Scientist: The target is a DUF3786 domain-containing protein from Methanomassiliicoccales, possibly just one domain of it, and the binder is a 64-residue minibinder.

Target sequence: MSNEEWCPGIKEEAYEGALGEAWEKLKGKDLRTVAELSGANLRDRRLYLPTFGRESVIDPVCRSITLGGKEVKQLGAILVLHYLTNASSVQPSGRTVSYRQLPDGNRYYLSFRSRVTEVIGSMFRENPKLLLGAVKLLGAKKREFGVASVSIPVFPKLPVTVILWSGEDKVRGSANLLFDDTAPQHLSTEDLAAVGSFVVTQLLKVKAQMLKDIRSVNTL

Starting binder: MFSSKFKDIEELLEAVKIYLRKRGKNNPTAKDVIDAFAYNGFVGWEEYAEEALDVVKELLKEKD

Folding the sequences together gives this model.
């Protein structure tokens, strides 16, 4: 009887490439230590990691990661595994830095801007208050910066602050995405760019839900 | 720049909506979004295709 029968949905990609390497790194770790450092909870050989105000469920035996009952895509899965395996004992300081201020952050800052912060700014340009949907949907906390801002609990030791600024006729909507200054103690600068992309995917989901809610109210 | 054809994600999402409407796609998939990207000459957004689909589905339900 194969392992596939009792781990339905085992995918061969979980054993290959960067994803396979990330799983192998977790396999080499003591899961109790991983839980202690990452802020995950270890239960029944699974890790339960607070993620965007919800819970990622990490099953190392089946090599599966779900968030809100849905399988996390490969880039998000690699990021979760990197956080689990690299998290340090350092707690968030409450002080924020931009991507450019990260170690070697200048190297790919323009790419981070075009793929993360400009995307966030433009997706909320028409209605910046839609960002506040992240409070309910992502466990975020409202902040008092810009025209709208939130602190998003990506992982327990990795809060991210998103700030929207007012647009003007000559300037499209703009945004900042700020990390805790301790973020480099847990993830590389390259992984923190992936955190930015992960935030974009979750904010697109927020936007879709907020549009749905507005439509439902208007059709009553 | 986000892409040479589009200045920002809102322009891209609107183009995807138009593409799907012209083809009568009532239940689009992430592949349909990727096809719309290719039709419009866009590269580099495939990683967001599923979440972009979520937004486009809501935009398709709006009256013009």
């Amino acid at each position: 009887m194969s392992n596939e029968e009792w781990c339905p949905g085992i995918k061969e990609e979980a054993y290959e490439g960067a994803l396979g390497e990330a799983w192998e790194k977790l396999k080499g770790k003591d899961l109790r230590t991983v839980a202690e450092l990452s802020g995950a909870n270890l239960r029944d050989r699974r890790l339960y990691l607070p993620t965007f105000g919800r819970e990622s469920v990490i099953d190392p035996v089946c090599r599966s990661i779900t968030l809100g009952g849905k399988e996390v895509k490969q880039l998000g899965a690699i990021l979760v595994l990197h956080y689990l395996t690299n998290a340090s004992s350092v707690q968030p300081s409450g002080r924020t830095v931009s991507y450019r201020q990260l170690p070697d952050g200048n190297r790919y800052y323009l790419s981070f801007r075009s793929r993360v912060t400009e995307v966030i700014g433009s997706m909320f340009r028409e209605n910046p208050k839609l960002l506040l949907g992240a409070v309910k949907l992502l466990g975020a906390k409202k902040r008092e910066f810009g025209v709208a801002s939130v602190s998003i609990p990506v992982f327990p030791k990795l809060p991210v602050t998103v700030i929207l600024w007012s647009g003007e006729d000559k300037v499209r909507g703009s945004a900042n995405l700020l990390f805790d200054d301790t973020a480099p103690q847990h993830l590389s600068t390259e992984d923190l760019a992936a955190v930015g992309s992960f935030v974009v995917t979750q904010l697109l989901k927020v936007k879709a839900q907020m549009l749905k809610d507005i439509r439902s109210v208007n059709t009553l | 720049m986000f892409s040479s054809k589009f200045k920002d994600i809102e322009e891209l999402l609107e183009a995807v909506k138009i593409y799907l409407r012209k083809r009568g796609k009532n239940n689009p998939t992430a592949k349909d979004v990727i096809d719309a990207f290719a039709y419009n000459g866009f590269v580099g957004w495939e990683e967001y295709a599923e979440e972009a689909l979520d937004v486009v589905k809501e935009l398709l339900k709006e009256k013009d």

What is the site like?

Colleague: It is mostly helical, with nonpolar Val119, Val200 and Leu204 among basic residues such as Lys73, Arg115 and Lys207. Residues numbered above 64 here are the target's, and the rest are the binder's. All structures and binding outcomes are computed, not measured.

Scientist: Each mutant builds on the best design so far, the reference, and is compared with it. What does Glu51Asn do in helix 3?

Colleague: The modelled interaction gets much weaker. Glu51 forms a salt bridge with the target's Lys73 and rests against Thr201, Leu204 and Lys205. With asparagine, the binder cannot be placed reliably, so its contacts are unknown.

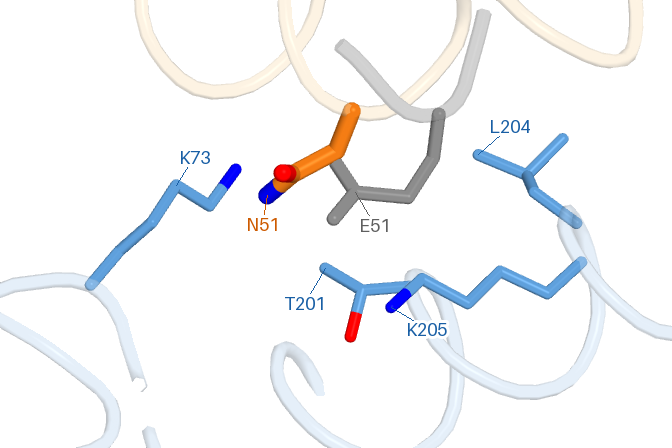
Glu51Asn laid onto the reference pose near Lys73, Thr201, Leu204 and Lys205, with the old side chain gray, the new one orange and target residues blue. The close-ups each come from a single predicted structure, whose polar contacts are dashed; the text goes by what most predictions agree on, which may be fewer bonds.

Scientist: And Glu14Lys, in helix 1?

Colleague: It is a better predicted binder and becomes the reference. Glu14 has no steady partner, whereas lysine forms a salt bridge with the target's Glu126, so complementary charge probably helps. Asp8 and the Glu10 backbone also gain hydrogen bonds to Ser122.

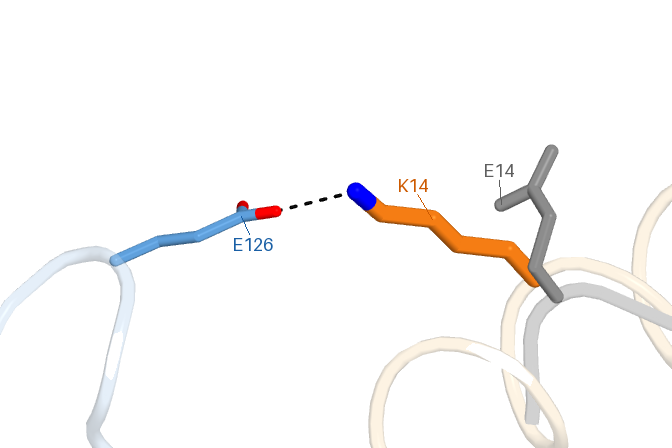
Glu14Lys beside the target's Glu126.

Scientist: What about Glu10Leu, a turn earlier?

Colleague: It is predicted to be very damaging. Glu10 lies near the like-charged Glu126, but pairs with Lys207. Leucine cannot make that salt bridge, which may be why no dependable pose emerges.

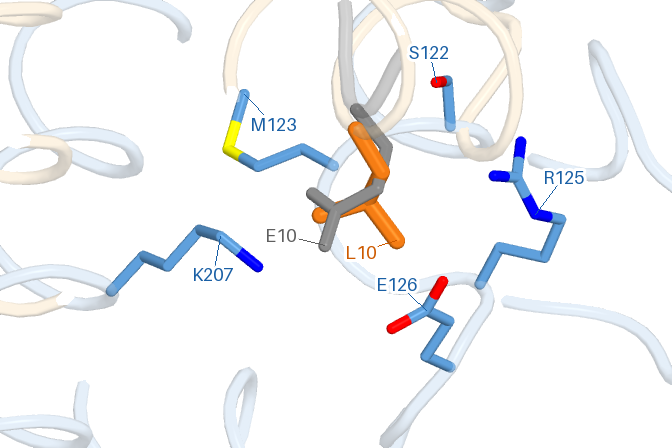
Glu10Leu overlaid on the reference pose, near the target's Ser122, Glu126 and Lys207.

Scientist: How does Glu51Gly fare?

Colleague: It is far more likely to bind, by the model, and is carried forward. Glycine gives up the Lys73 salt bridge and only grazes Thr201, Leu204 and Lys205, while Trp45 gains contact with Arg115 and Glu47 a hydrogen bond to Ser197. Perhaps removing the side chain lets helix 3 settle better, whereas asparagine loses the charge without freeing enough room.

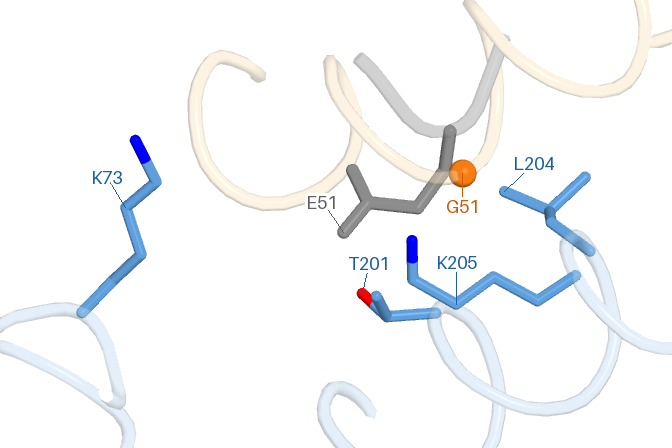
Glu51Gly with the target's Lys73, Thr201, Leu204 and Lys205.

Scientist: What happens with Glu11Asp, in helix 1?

Colleague: It is predicted to be tolerated, with no real gain, so the reference stays. Glu11 pairs with Arg172 in the starting design, but here neither acid holds a steady target contact.

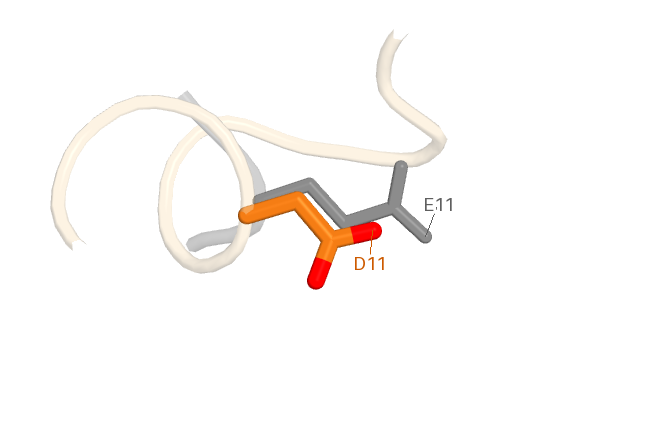
Glu11Asp, with no target residue close enough to draw.

Scientist: And Ile9Tyr, in the same helix?

Colleague: That is a much poorer predicted binder. Isoleucine lies against Val119, Ser122 and Met123. Tyrosine keeps Val119, reaches Leu204 and makes a backbone hydrogen bond to Ser122, but Glu47 loses its links to Arg115, Ser197 and Thr201. A hydroxyl may be costly in such nonpolar surroundings.

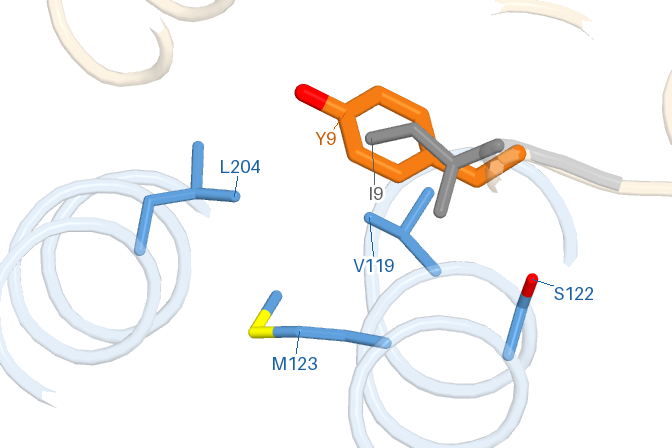
Ile9Tyr among the target's Val119, Ser122, Met123 and Leu204.

Scientist: What does Glu47Gln do in helix 3?

Colleague: The modelled interaction gets weaker. Glu47 has a salt bridge with Arg115, a hydrogen bond to Ser197 and a backbone hydrogen bond to Thr201. Glutamine hardly engages them despite its similar size, suggesting that the charge matters.

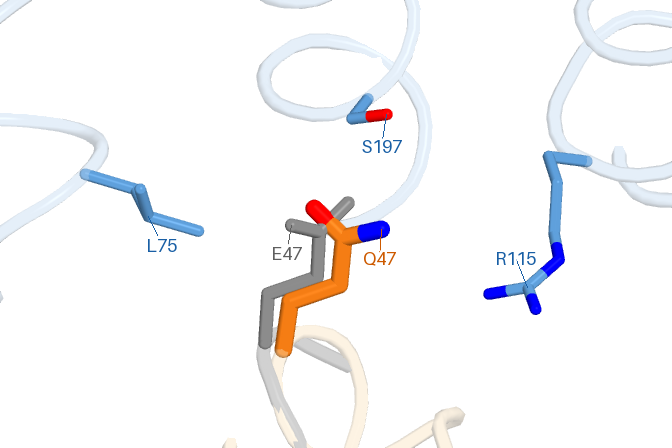
Glu47Gln near the target's Leu75, Arg115 and Ser197.

Scientist: Further along that helix, what about Ala52Thr?

Colleague: It is far less likely to bind, by the model. Alanine just brushes Leu204, and the mutant has no trustworthy pose. Branched threonine might crowd the spot or strain the helix, but the contacts do not settle it.

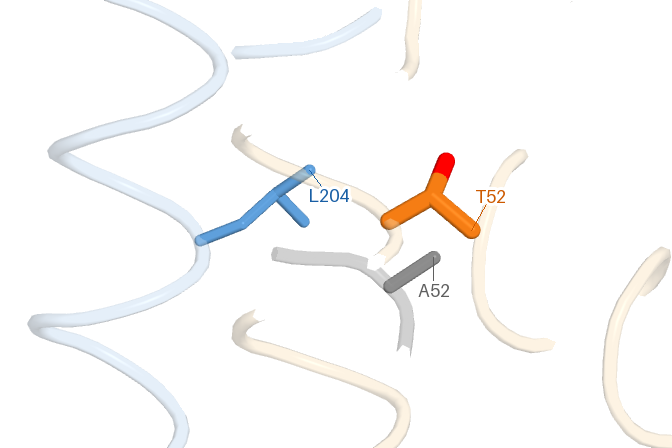
Ala52Thr placed on the reference pose beside the target's Leu204.

Scientist: And Trp45Gln, in the loop before helix 3?

Colleague: The change is predicted to be severely damaging. Tryptophan lies against Arg115 and Val119, while glutamine finds no lasting contact. A flexible polar side chain seems a poor substitute for a broad ring on that surface.

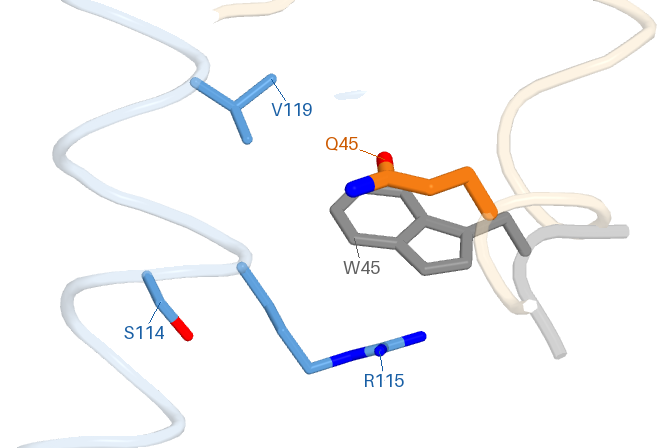
Trp45Gln with the target's Ser114, Arg115 and Val119.

Scientist: How about Glu58Gln, late in helix 3?

Colleague: It is a far poorer predicted binder. Glu58 sits against Ala208, Leu211 and Lys212, and the mutant's placement is uncertain. With Lys212 and Arg215 nearby, negative charge may matter, although this reference shows no steady salt bridge there.

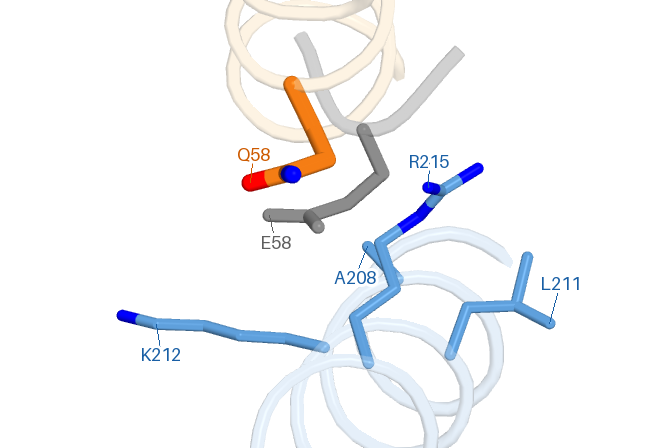
Glu58Gln superimposed on the reference pose by the target's Ala208, Leu211, Lys212 and Arg215.

Scientist: What does Met1Lys do at the amino terminus?

Colleague: The modelled interaction is about unchanged, so methionine stays. Met1 scarcely meets Glu118, and lysine adds a backbone hydrogen bond to it, which may be worth little at a chain end.

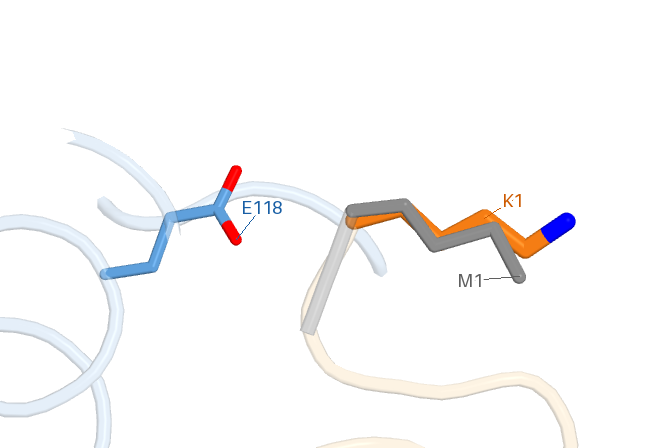
Met1Lys beside the target's Glu118.

Scientist: Back in the loop, what about Trp45Phe?

Colleague: It is predicted to be tolerated, but no better, so the reference keeps tryptophan. The smaller ring no longer rests on Arg115 and only skims Val119, while Lys14 regains a Glu126 salt bridge that has lapsed in the reference. Given glutamine's result, an aromatic ring seems useful, though the contacts do not fully explain why.

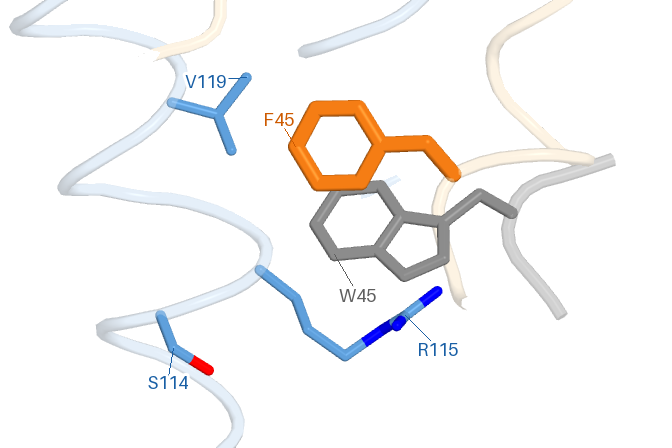
Trp45Phe near the target's Ser114, Arg115 and Val119.

Scientist: And Gly51Lys?

Colleague: That mutant is less likely to bind, by the model. The binder takes a different pose, and glycine's light contacts give way to no steady ones. A long, positive side chain may fit poorly near the target's Lys73 and Lys205.

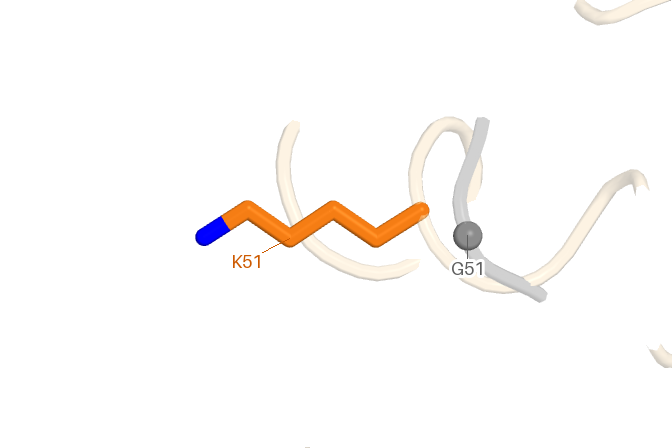
Gly51Lys, with the old binder laid onto the new pose and no target residue near enough to draw.

Scientist: What happens with Tyr48Trp, in helix 3?

Colleague: The modelled interaction gets far weaker. Tyrosine hydrogen-bonds to Ser197 and the Arg115 backbone, and touches Val200. Tryptophan keeps the backbone bond and Val200, adding Val119, Thr201 and Leu204, but its Ser197 bond is gone, as is the Glu47 salt bridge with Arg115. The larger ring probably disturbs this polar network.

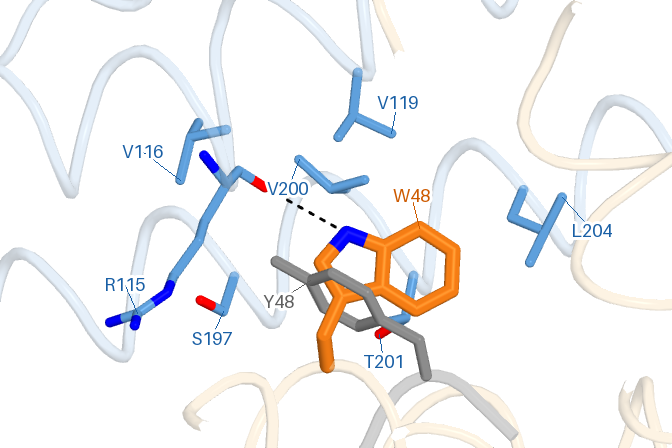
Tyr48Trp among target residues including Arg115, Val119, Ser197, Val200 and Leu204.

Scientist: And Ile9Phe?

Colleague: It is predicted to be advantageous and becomes the reference. Like tyrosine, phenylalanine keeps Val119, trades packing against Ser122 and Met123 for Leu204, and makes a backbone hydrogen bond to Ser122. Tyr48 also gains contact with Thr201 and Leu204. The two rings differ only by a hydroxyl, which points to that group, more than ring size, as tyrosine's problem.

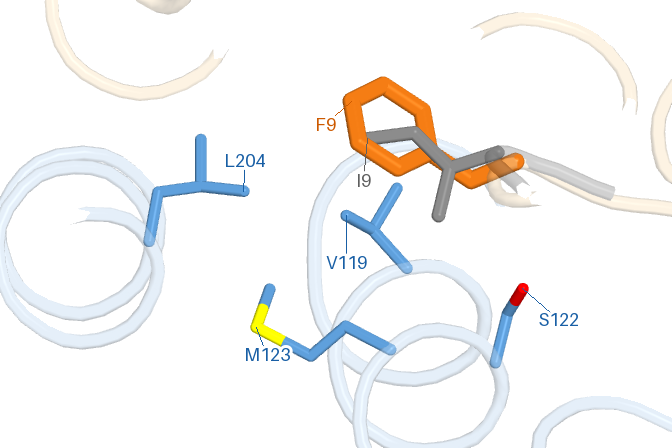
Ile9Phe with the target's Val119, Ser122, Met123 and Leu204.

Scientist: Which design is best overall?

Colleague: Ile9Phe/Glu14Lys/Glu51Gly, a far better predicted binder than the start, with a confidently modelled interface.

Its sequence: MFSSKFKDFEELLKAVKIYLRKRGKNNPTAKDVIDAFAYNGFVGWEEYAEGALDVVKELLKEKD

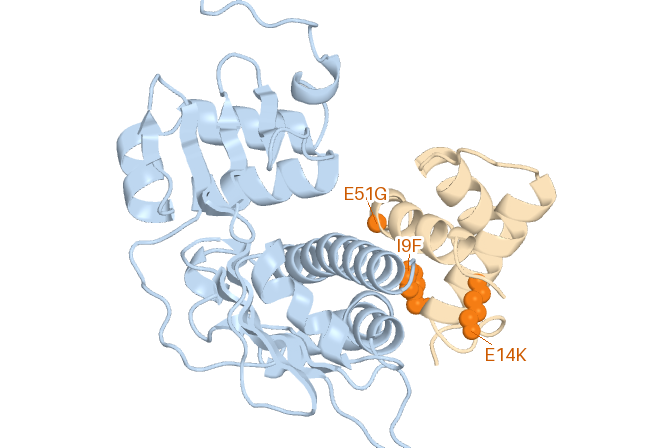
The whole final complex, with the target pale blue, the binder pale orange and side chains that differ from the start as orange spheres.

Scientist: So what does this target want from a binder?

Colleague: The predictions favor an aromatic center: Phe9 against the target's Val119 and Leu204, tryptophan or phenylalanine at 45, and Tyr48 bonding to Ser197 and the Arg115 backbone. Around it they favor glutamates facing basic target residues, with Glu10 by Lys207, Glu47 by Arg115 and Glu58 by Arg215. Lysine is preferred to glutamate at 14, near Glu126, although neither its salt bridge nor Glu47's is steady in the final model. Where helix 3 passes Leu204, the small Gly51 and Ala52 do best.

They disfavor neutralizing those glutamates, adding bulk at 48, 51 or 52, and placing tyrosine at 9 or glutamine at 45.